# A minibinder against an acidic strand edge

An exposed β-strand surrounded by carboxylates poses an awkward chemical problem. A partner has to satisfy the strand's backbone hydrogen bonds while accommodating charges that are costly to remove from water. The target here, a regulator of ribonuclease activity B domain-containing protein from Alphaproteobacteria, presented such a site.

Target sequence: MAPPRISGVDPVRLAEEMAADEEVLAELAANGDIAALARPIDVHFKGPRAAIEALADAAEGLGFDFIDFGEFEDGDWAADLQVESAVTREALRGLITRALEIEISHGVEFDGWGCEAETGA

Starting minibinder, 80 residues: MRRKLIRRIRLRSPNVSGRPYIYPSPELTIFVTPDPEDPDVVDVELYAYDDDERTLQRVIRRLKRRYGPDAEIEVEDVEQ

Predicted starting complex, target first:
């Protein structure tokens, strides 16, 4: 079965996200990070309550661990997800592509990713 | 880097892991560095395009989620 690419992810947006992450990858490497090692990566979305609740319900089917969702003090809602992944450029391209697809399919905003440095020690 | 350092945050919690943590996002980047002298302390640098109180409060929520609701948080002026 051919992989679907009907999401409409903007390749310029993806390239901008990847370029912005280069500085983060450099900082991880300066702290001893081994990019190929899998580690937990926090992945966050924000948006309207109904969209965030629907995303939270769908998260495990989308391949993410569901951690929590909740309301920010300013009335926006957030979904806090997690996934095991390397931080090679190839792995991040895949992760960011998935996040941007979720923006489109669920009507939410990708609100960043985060991880600890993984040194293998 | 195109974003600017807008805040330094000192955070104390027993849940600090001793590893650096980095959080890039479309609007901001957070760098979390363990204090070499105090195992319960991290120093957090917040980089963003604008110095926005809403952004700071979202960061504080993320830090408390990561390190616990009782984390002691001190926000510092970056003009020093």
């Amino acid at each position: 079965m051919a992989p679907p690419r009907i999401s409409g992810v903007d390749p310029v947006r993806l390239a901008e996200e990847m370029a912005a992450d280069e500085e983060v990858l450099a900082e991880l490497a300066a702290n001893g990070d081994i990019a190929a090692l899998a580690r937990p990566i926090d992945v966050h979305f924000k948006g309207p309550r109904a969209a965030i609740e629907a995303l939270a319900d769908a998260a495990e089917g989308l391949g993410f661990d569901f951690i929590d969702f909740g309301e920010f003090e300013d009335g926006d809602w957030a979904a806090d997800l997690q996934v095991e992944s390397a931080v090679t450029r190839e792995a991040l391209r895949g992760l960011i592509t998935r996040a941007l697809e979720i923006e489109i399919s669920h009507g939410v905003e990708f609100d960043g990713w985060g991880c600890e440095a993984e040194t293998g020690a | 880097m195109r974003r600017k350092l807008i805040r330094r945050i000192r955070l104390r919690s027993p849940n600090v892991s001793g590893r650096p943590y980095i959080y890039p996002s479309p609007e901001l980047t957070i760098f979390v560095t363990p204090d070499p002298e105090d195992p319960d302390v991290v120093d957090v640098e917040l980089y963003a395009y604008d110095d926005d109180e809403r952004t700071l409060q979202r960061v504080i929520r993320r830090l408390k989620r990561r390190y616990g609701p009782d984390a002691e948080i001190e926000v510092e002026d970056v003009e020093q």

All structures and outcomes below were computed, and none was checked by experiment.

In the starting model, the binder's second strand paired with target Trp113 and Cys115, and the preceding loop ran past target Glu116 to Glu118. Arginines on the binder's first helix faced the target's acidic sheet. A script made each edit on the parent sequence, meaning the best design up to that point.

## The basic helix and the paired strand

The first trial, R65A, removed a helix arginine that lay against target Ile67 and Asp68 and formed salt bridges with Asp68 and Asp80. The edit was predicted to be neutral and was not kept. Ala65 merely touched Asp80, but binder Arg61 and Arg62 still paired with that carboxylate, which may have made Arg65 dispensable.

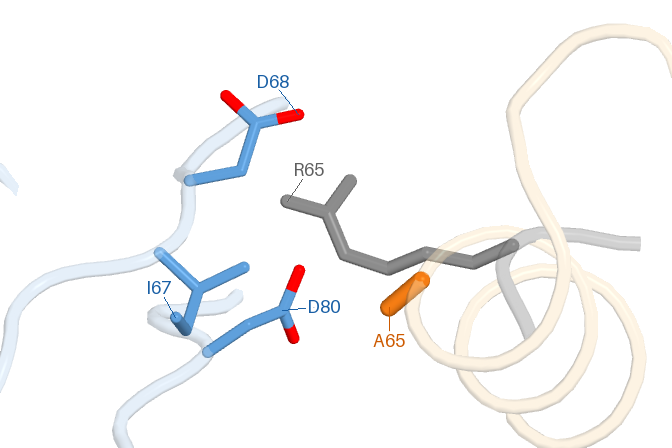
R65A beside target Ile67, Asp68 and Asp80, with the old side chain in gray, the new one in orange and target residues in blue. These views use one predicted model apiece and draw its polar contacts as dashes; the text follows the consensus of the predictions, so the two can differ.

S25Y put an aromatic ring on the second strand, where serine had only grazed target Asp111 and Gly112. The variant was expected to be a weaker binder and was dropped. It could not be placed reliably on the target, so crowding by the ring was plausible but could not be read from any contacts.

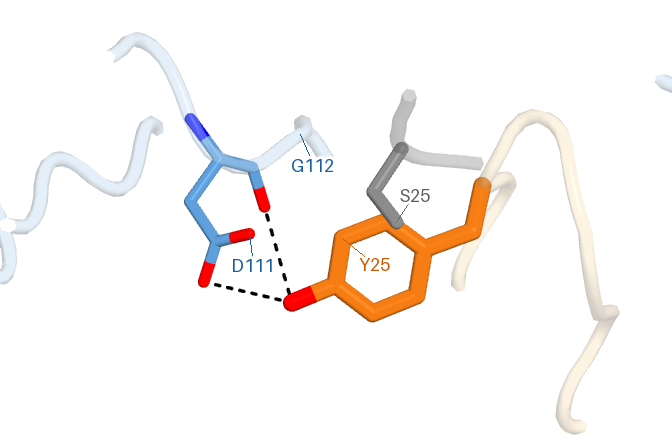
S25Y with target Asp111 and Gly112.

In the loop, R19F replaced an arginine that rested on target Glu116 and formed a salt bridge with Glu118. This edit was predicted to be deleterious and was discarded. Again no trustworthy arrangement of the complex emerged. A rigid hydrophobic ring may have been a poor neighbor for those glutamates.

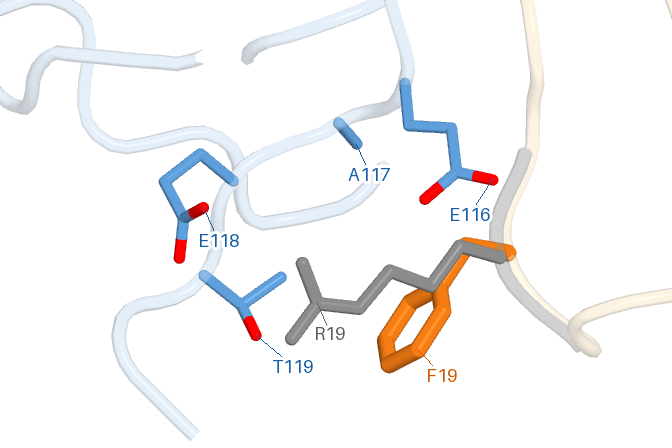
R19F near target Glu116, Ala117 and Glu118.

P24G removed a second-strand proline that touched target Val24 and Trp113 and made a backbone hydrogen bond with the latter. The result was expected to be a much stronger binder, and it became the parent sequence. Gly24 gave up the ring's contacts but kept the hydrogen bond. Elsewhere, binder Arg19 gained a salt bridge to target Glu116, and binder Tyr21 and Phe31 settled against target Asp42 and Glu23 respectively, while binder Arg62 lost its bridge to Asp80. Proline restricts the backbone and fits poorly in a regular strand, so removing it probably let this segment seat more comfortably.

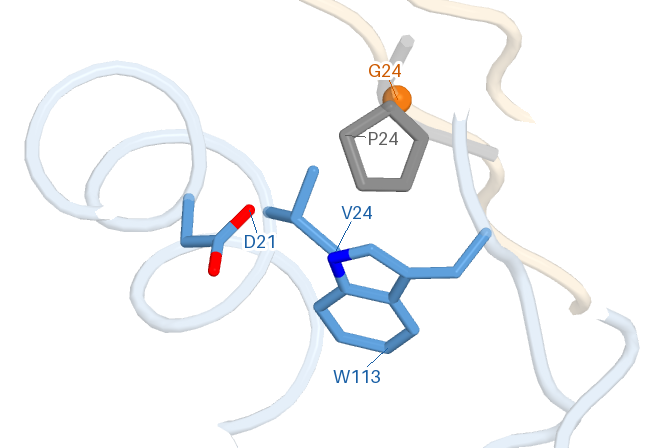
P24G with target Asp21, Val24 and Trp113.

I22F enlarged a strand residue that sat against Val24, Glu27 and Leu28 of the target helix while its backbone paired with Cys115. The prediction was neutral, and isoleucine stayed. Phe22 preserved the pairing but traded target Val24 for Asn31, and binder Pro26 reached target Ala20. The ring seemed to shift contact along the helix without a net gain.

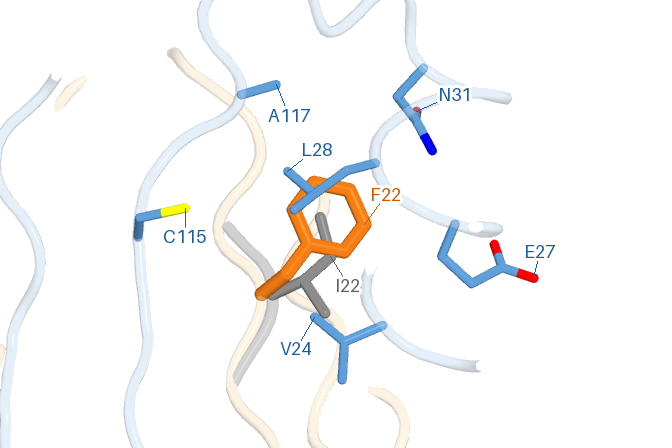
I22F among target Val24, Glu27, Leu28 and Asn31.

R58S shortened a helix arginine that leaned on target Phe72 and lay close to the positive charge of Lys46. This too was predicted to be neutral and was not adopted. Ser58 still touched Phe72, and the like-charge encounter disappeared. Perhaps that repulsion had been mild, or its relief was offset by having less positive charge near an acidic surface.

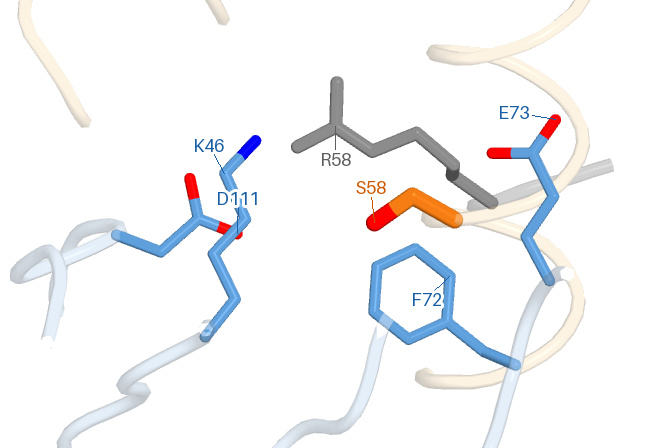
R58S near target Lys46, Phe72 and Glu73.

## The third strand and the rim of the site

L28F changed a third-strand leucine that had no persistent contact with the target. The edit was predicted to be beneficial and joined P24G in the parent sequence. Phe28 made no lasting contact either, but binder Pro26 now met target Asp111, and binder Arg58 formed a salt bridge with target Glu73. Binder Glu27 no longer sat near target Glu109 and Asp111, although binder Phe31 lost its contact with Glu23. The effect was presumably indirect, perhaps through the binder's own packing, and the contacts did not establish a cause.

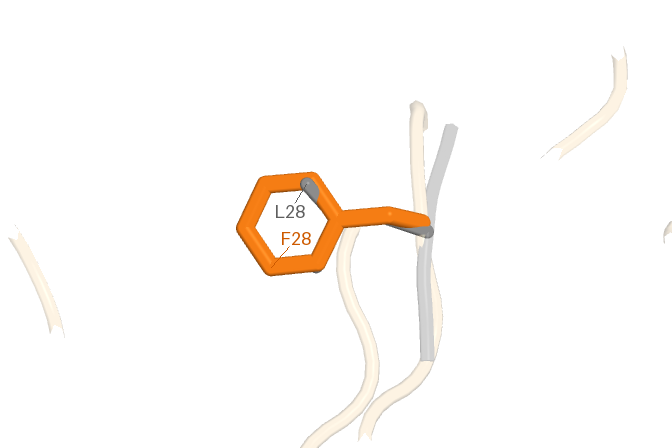
L28F, with no target residue near enough to be drawn.

R19K kept the charge of the loop arginine, which at this stage touched target Glu116, hydrogen-bonded to the Ala117 backbone and paired with Glu118. Predicted binding was essentially unchanged, so arginine remained. Of those interactions, Lys19 retained only the Glu116 contact, suggesting that the guanidinium group's particular bonds contributed little.

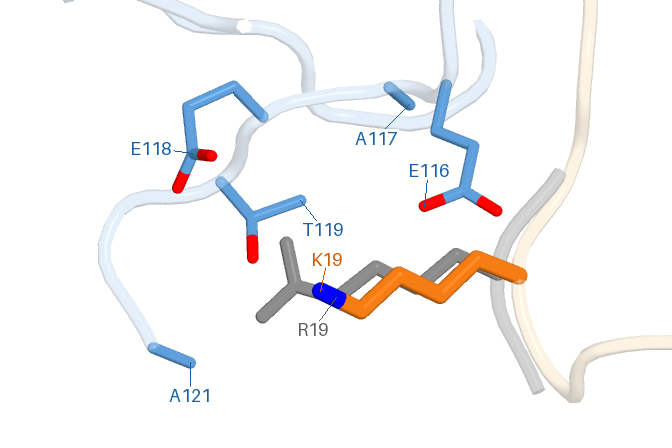
R19K alongside target Glu116, Ala117 and Glu118.

At the binder's N-terminus, M1E replaced a methionine that just brushed target Glu23. The edit was predicted to be neutral and was left behind. Glu1 brought a negative charge near that carboxylate, but a chain end is often mobile and well solvated, which could have softened the repulsion.

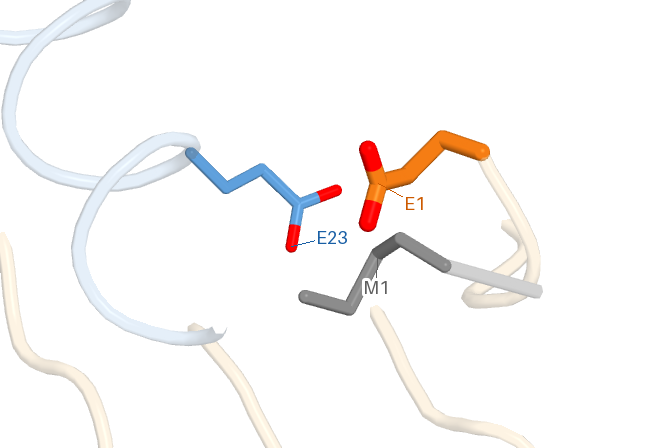
M1E near target Glu23, with the old binder laid onto the new pose.

R65W returned to the helix arginine that bridged to target Asp68 and Asp80 and now also touched Phe72. This variant was expected to be a weaker binder and was set aside. Trp65 lay against target Phe69, Phe72 and Ala78, while the salt bridge to target Glu73 passed from binder Arg58 to Arg61. Because alanine had been tolerated in an earlier parent sequence, lost charge alone was an unlikely explanation. More probably, the bulky indole disturbed how the helix sat.

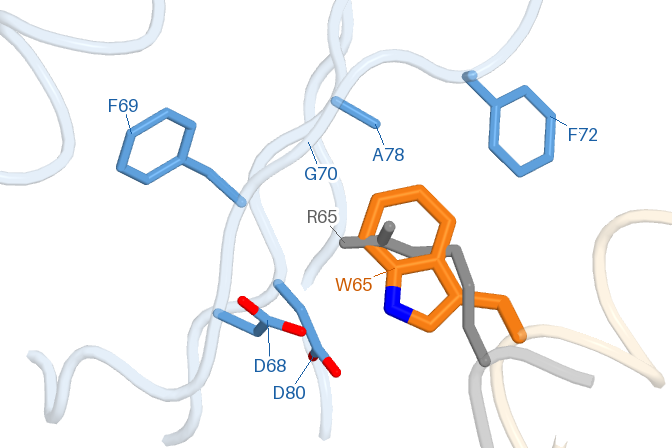
R65W among target Asp68, Phe69, Phe72, Ala78 and Asp80.

P20S altered the loop proline that contacted target Asn31 and Ala117 and shared a backbone hydrogen bond with Ala117. The change was predicted to be deleterious, and proline was retained. Ser20 kept the backbone bond and added a hydrogen bond to Asn31, but no longer nestled against Ala117, and binder Glu27 moved back toward target Asp111. Here the ring may have held the loop in a useful shape that a new polar bond could not replace.

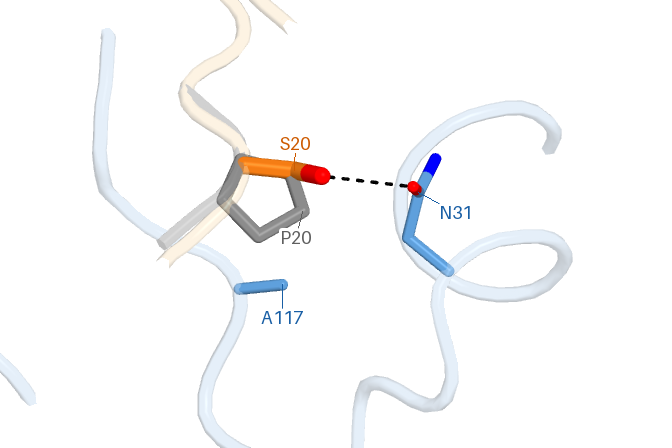
P20S with target Asn31 and Ala117.

T29R lengthened a third-strand threonine that scarcely reached target Val24. The variant was expected to be neither a stronger nor a weaker binder and was not carried forward. Arg29 lay along target Glu23 and Val24, formed a salt bridge with Glu23 and hydrogen-bonded to the Ala20 backbone. Binder Glu27 also paired with target Lys46. However, binder Arg58 let go of target Glu73, and Arg61 lost its bond to the target Phe72 backbone, so gains and losses may have cancelled.

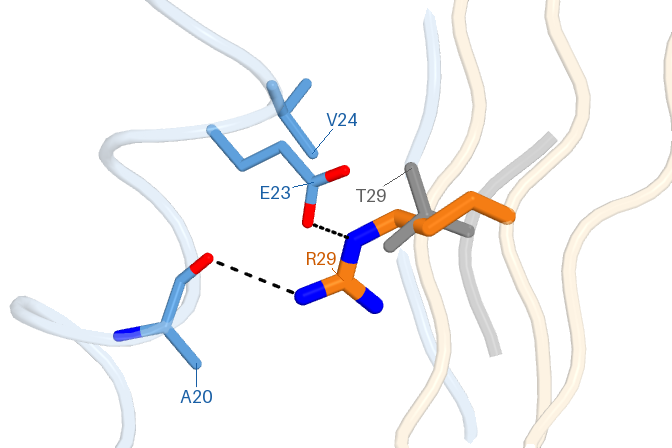
T29R beside target Ala20, Glu23 and Val24.

## The paired strand and the loop leading into it

S25H placed an imidazole where serine had made only glancing contact with target Asp111 and Gly112. It was predicted to be deleterious and was rejected. His25 touched and hydrogen-bonded to Asp111, while neighboring binder Pro26 lost its contact there. Taken with the tyrosine trial, this suggested that the position had too little room for a ring, even one able to make a hydrogen bond.

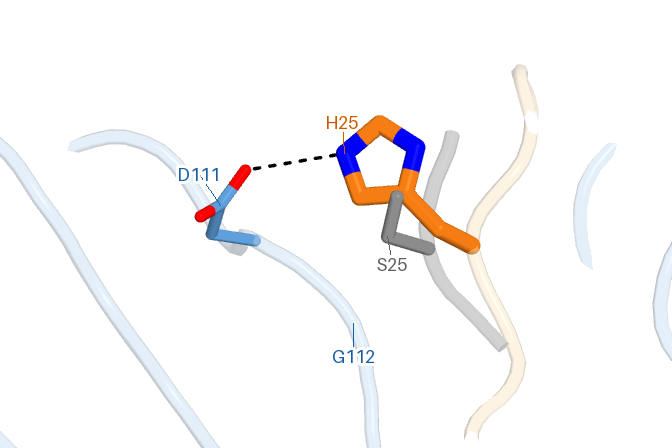
S25H with target Asp111 and Gly112.

I22V trimmed a carbon from the isoleucine that faced target Val24, Glu27 and Leu28 and paired with Cys115. The design was expected to be a stronger binder and became the parent sequence. Val22 kept all those partners, and binder Phe31 gained contact with target Val24. Valine retains the β-branching that suits a strand, and its smaller size may have allowed a closer fit to the target helix, something phenylalanine had apparently not offered.

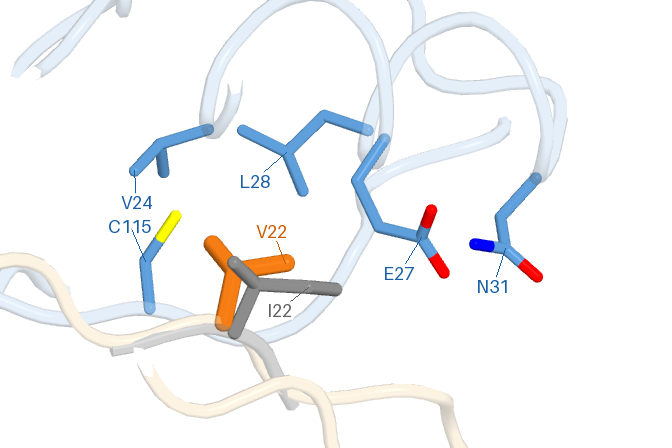
I22V with target Val24, Glu27, Leu28 and Cys115.

S17T added a methyl group to the loop serine that hydrogen-bonded to target Glu116. The predicted effect was neutral, and serine stayed. Thr17 made the same bond, so the extra methyl probably neither helped nor obstructed the hydroxyl.

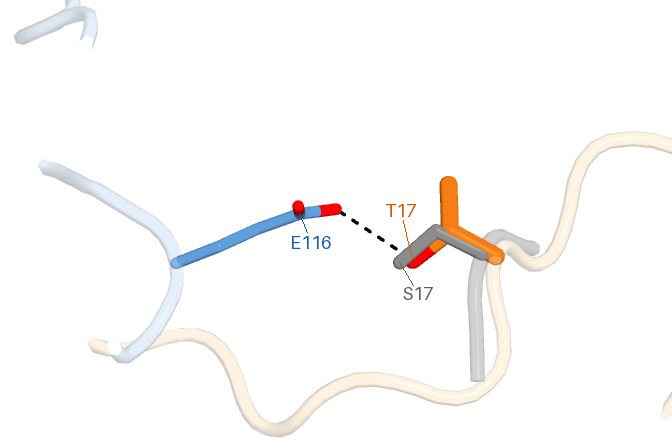
S17T next to target Glu116.

Y21T replaced the strand tyrosine that stretched over target Gly114, Cys115 and Glu116 and hydrogen-bonded to Asp42. The edit was predicted to be strongly deleterious and was not kept. Thr21 reached only Glu116. Binder Tyr23 also rearranged, exchanging its hydrogen bond to target His44 for one to Asp42 and lifting away from Gly112 and Trp113. Threonine favors strands, but it apparently could neither cover the surface over Gly114 nor keep the neighboring tyrosine in place.

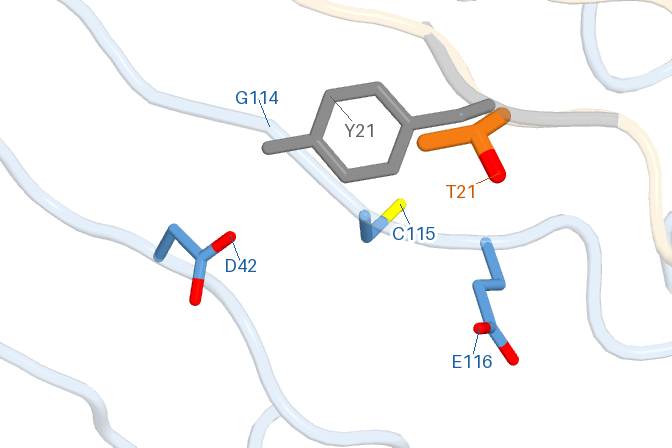
Y21T with target Asp42, Gly114, Cys115 and Glu116.

R19Q removed the charge from the arginine that lay against target Glu116 and paired with Glu118. This was predicted to be neutral, leaving the parent sequence unchanged. Gln19 kept the Glu116 contact without the salt bridge. With lysine and glutamine tolerated and phenylalanine disfavored, flexibility and polarity seemed to matter more here than charge.

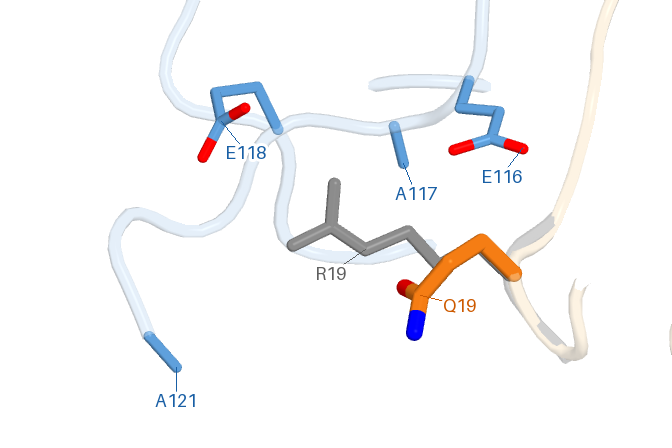
R19Q near target Glu116, Ala117 and Glu118.

## The interface as a whole

The best design carried P24G, L28F and I22V. It had a confidently modelled interface and was expected to be a much stronger binder than the starting design.

Final sequence: MRRKLIRRIRLRSPNVSGRPYVYGSPEFTIFVTPDPEDPDVVDVELYAYDDDERTLQRVIRRLKRRYGPDAEIEVEDVEQ

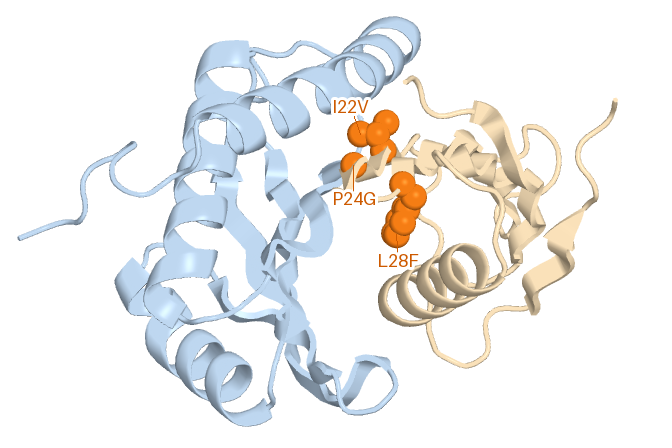
The final complex, with the target in pale blue, the binder in pale orange and side chains that differ from the start as orange spheres.

The predictions favored an interface built on backbone pairing, with binder positions 20, 22 and 24 bonded to target Ala117, Cys115 and Trp113 respectively. They preferred proline to serine in the loop at 20, a compact branched side chain at 22, and glycine to proline at 24. Between these, binder Tyr21 and Tyr23 covered the target's glycine-containing strand and reached Asp42 and His44. The case for a large aromatic at 21 rested on one substitution, while that for 23 rested on contacts alone. Away from the contact surface, phenylalanine was preferred to leucine at 28.

Around this core, the models favored a small residue at binder position 25 and a flexible polar one at 19. Helix arginines complemented the acidic sheet, with binder Arg62 pairing with target Asp80 and Asp111, and Arg66 with Asp42 and Glu116. Neither was edited, whereas Arg58 and Arg65 could each be shortened with little predicted effect. The predictions argued against bulky rings at 19, 25 and 65, against shrinking Tyr21, and against assuming that an added hydrogen bond or salt bridge would improve the overall fit.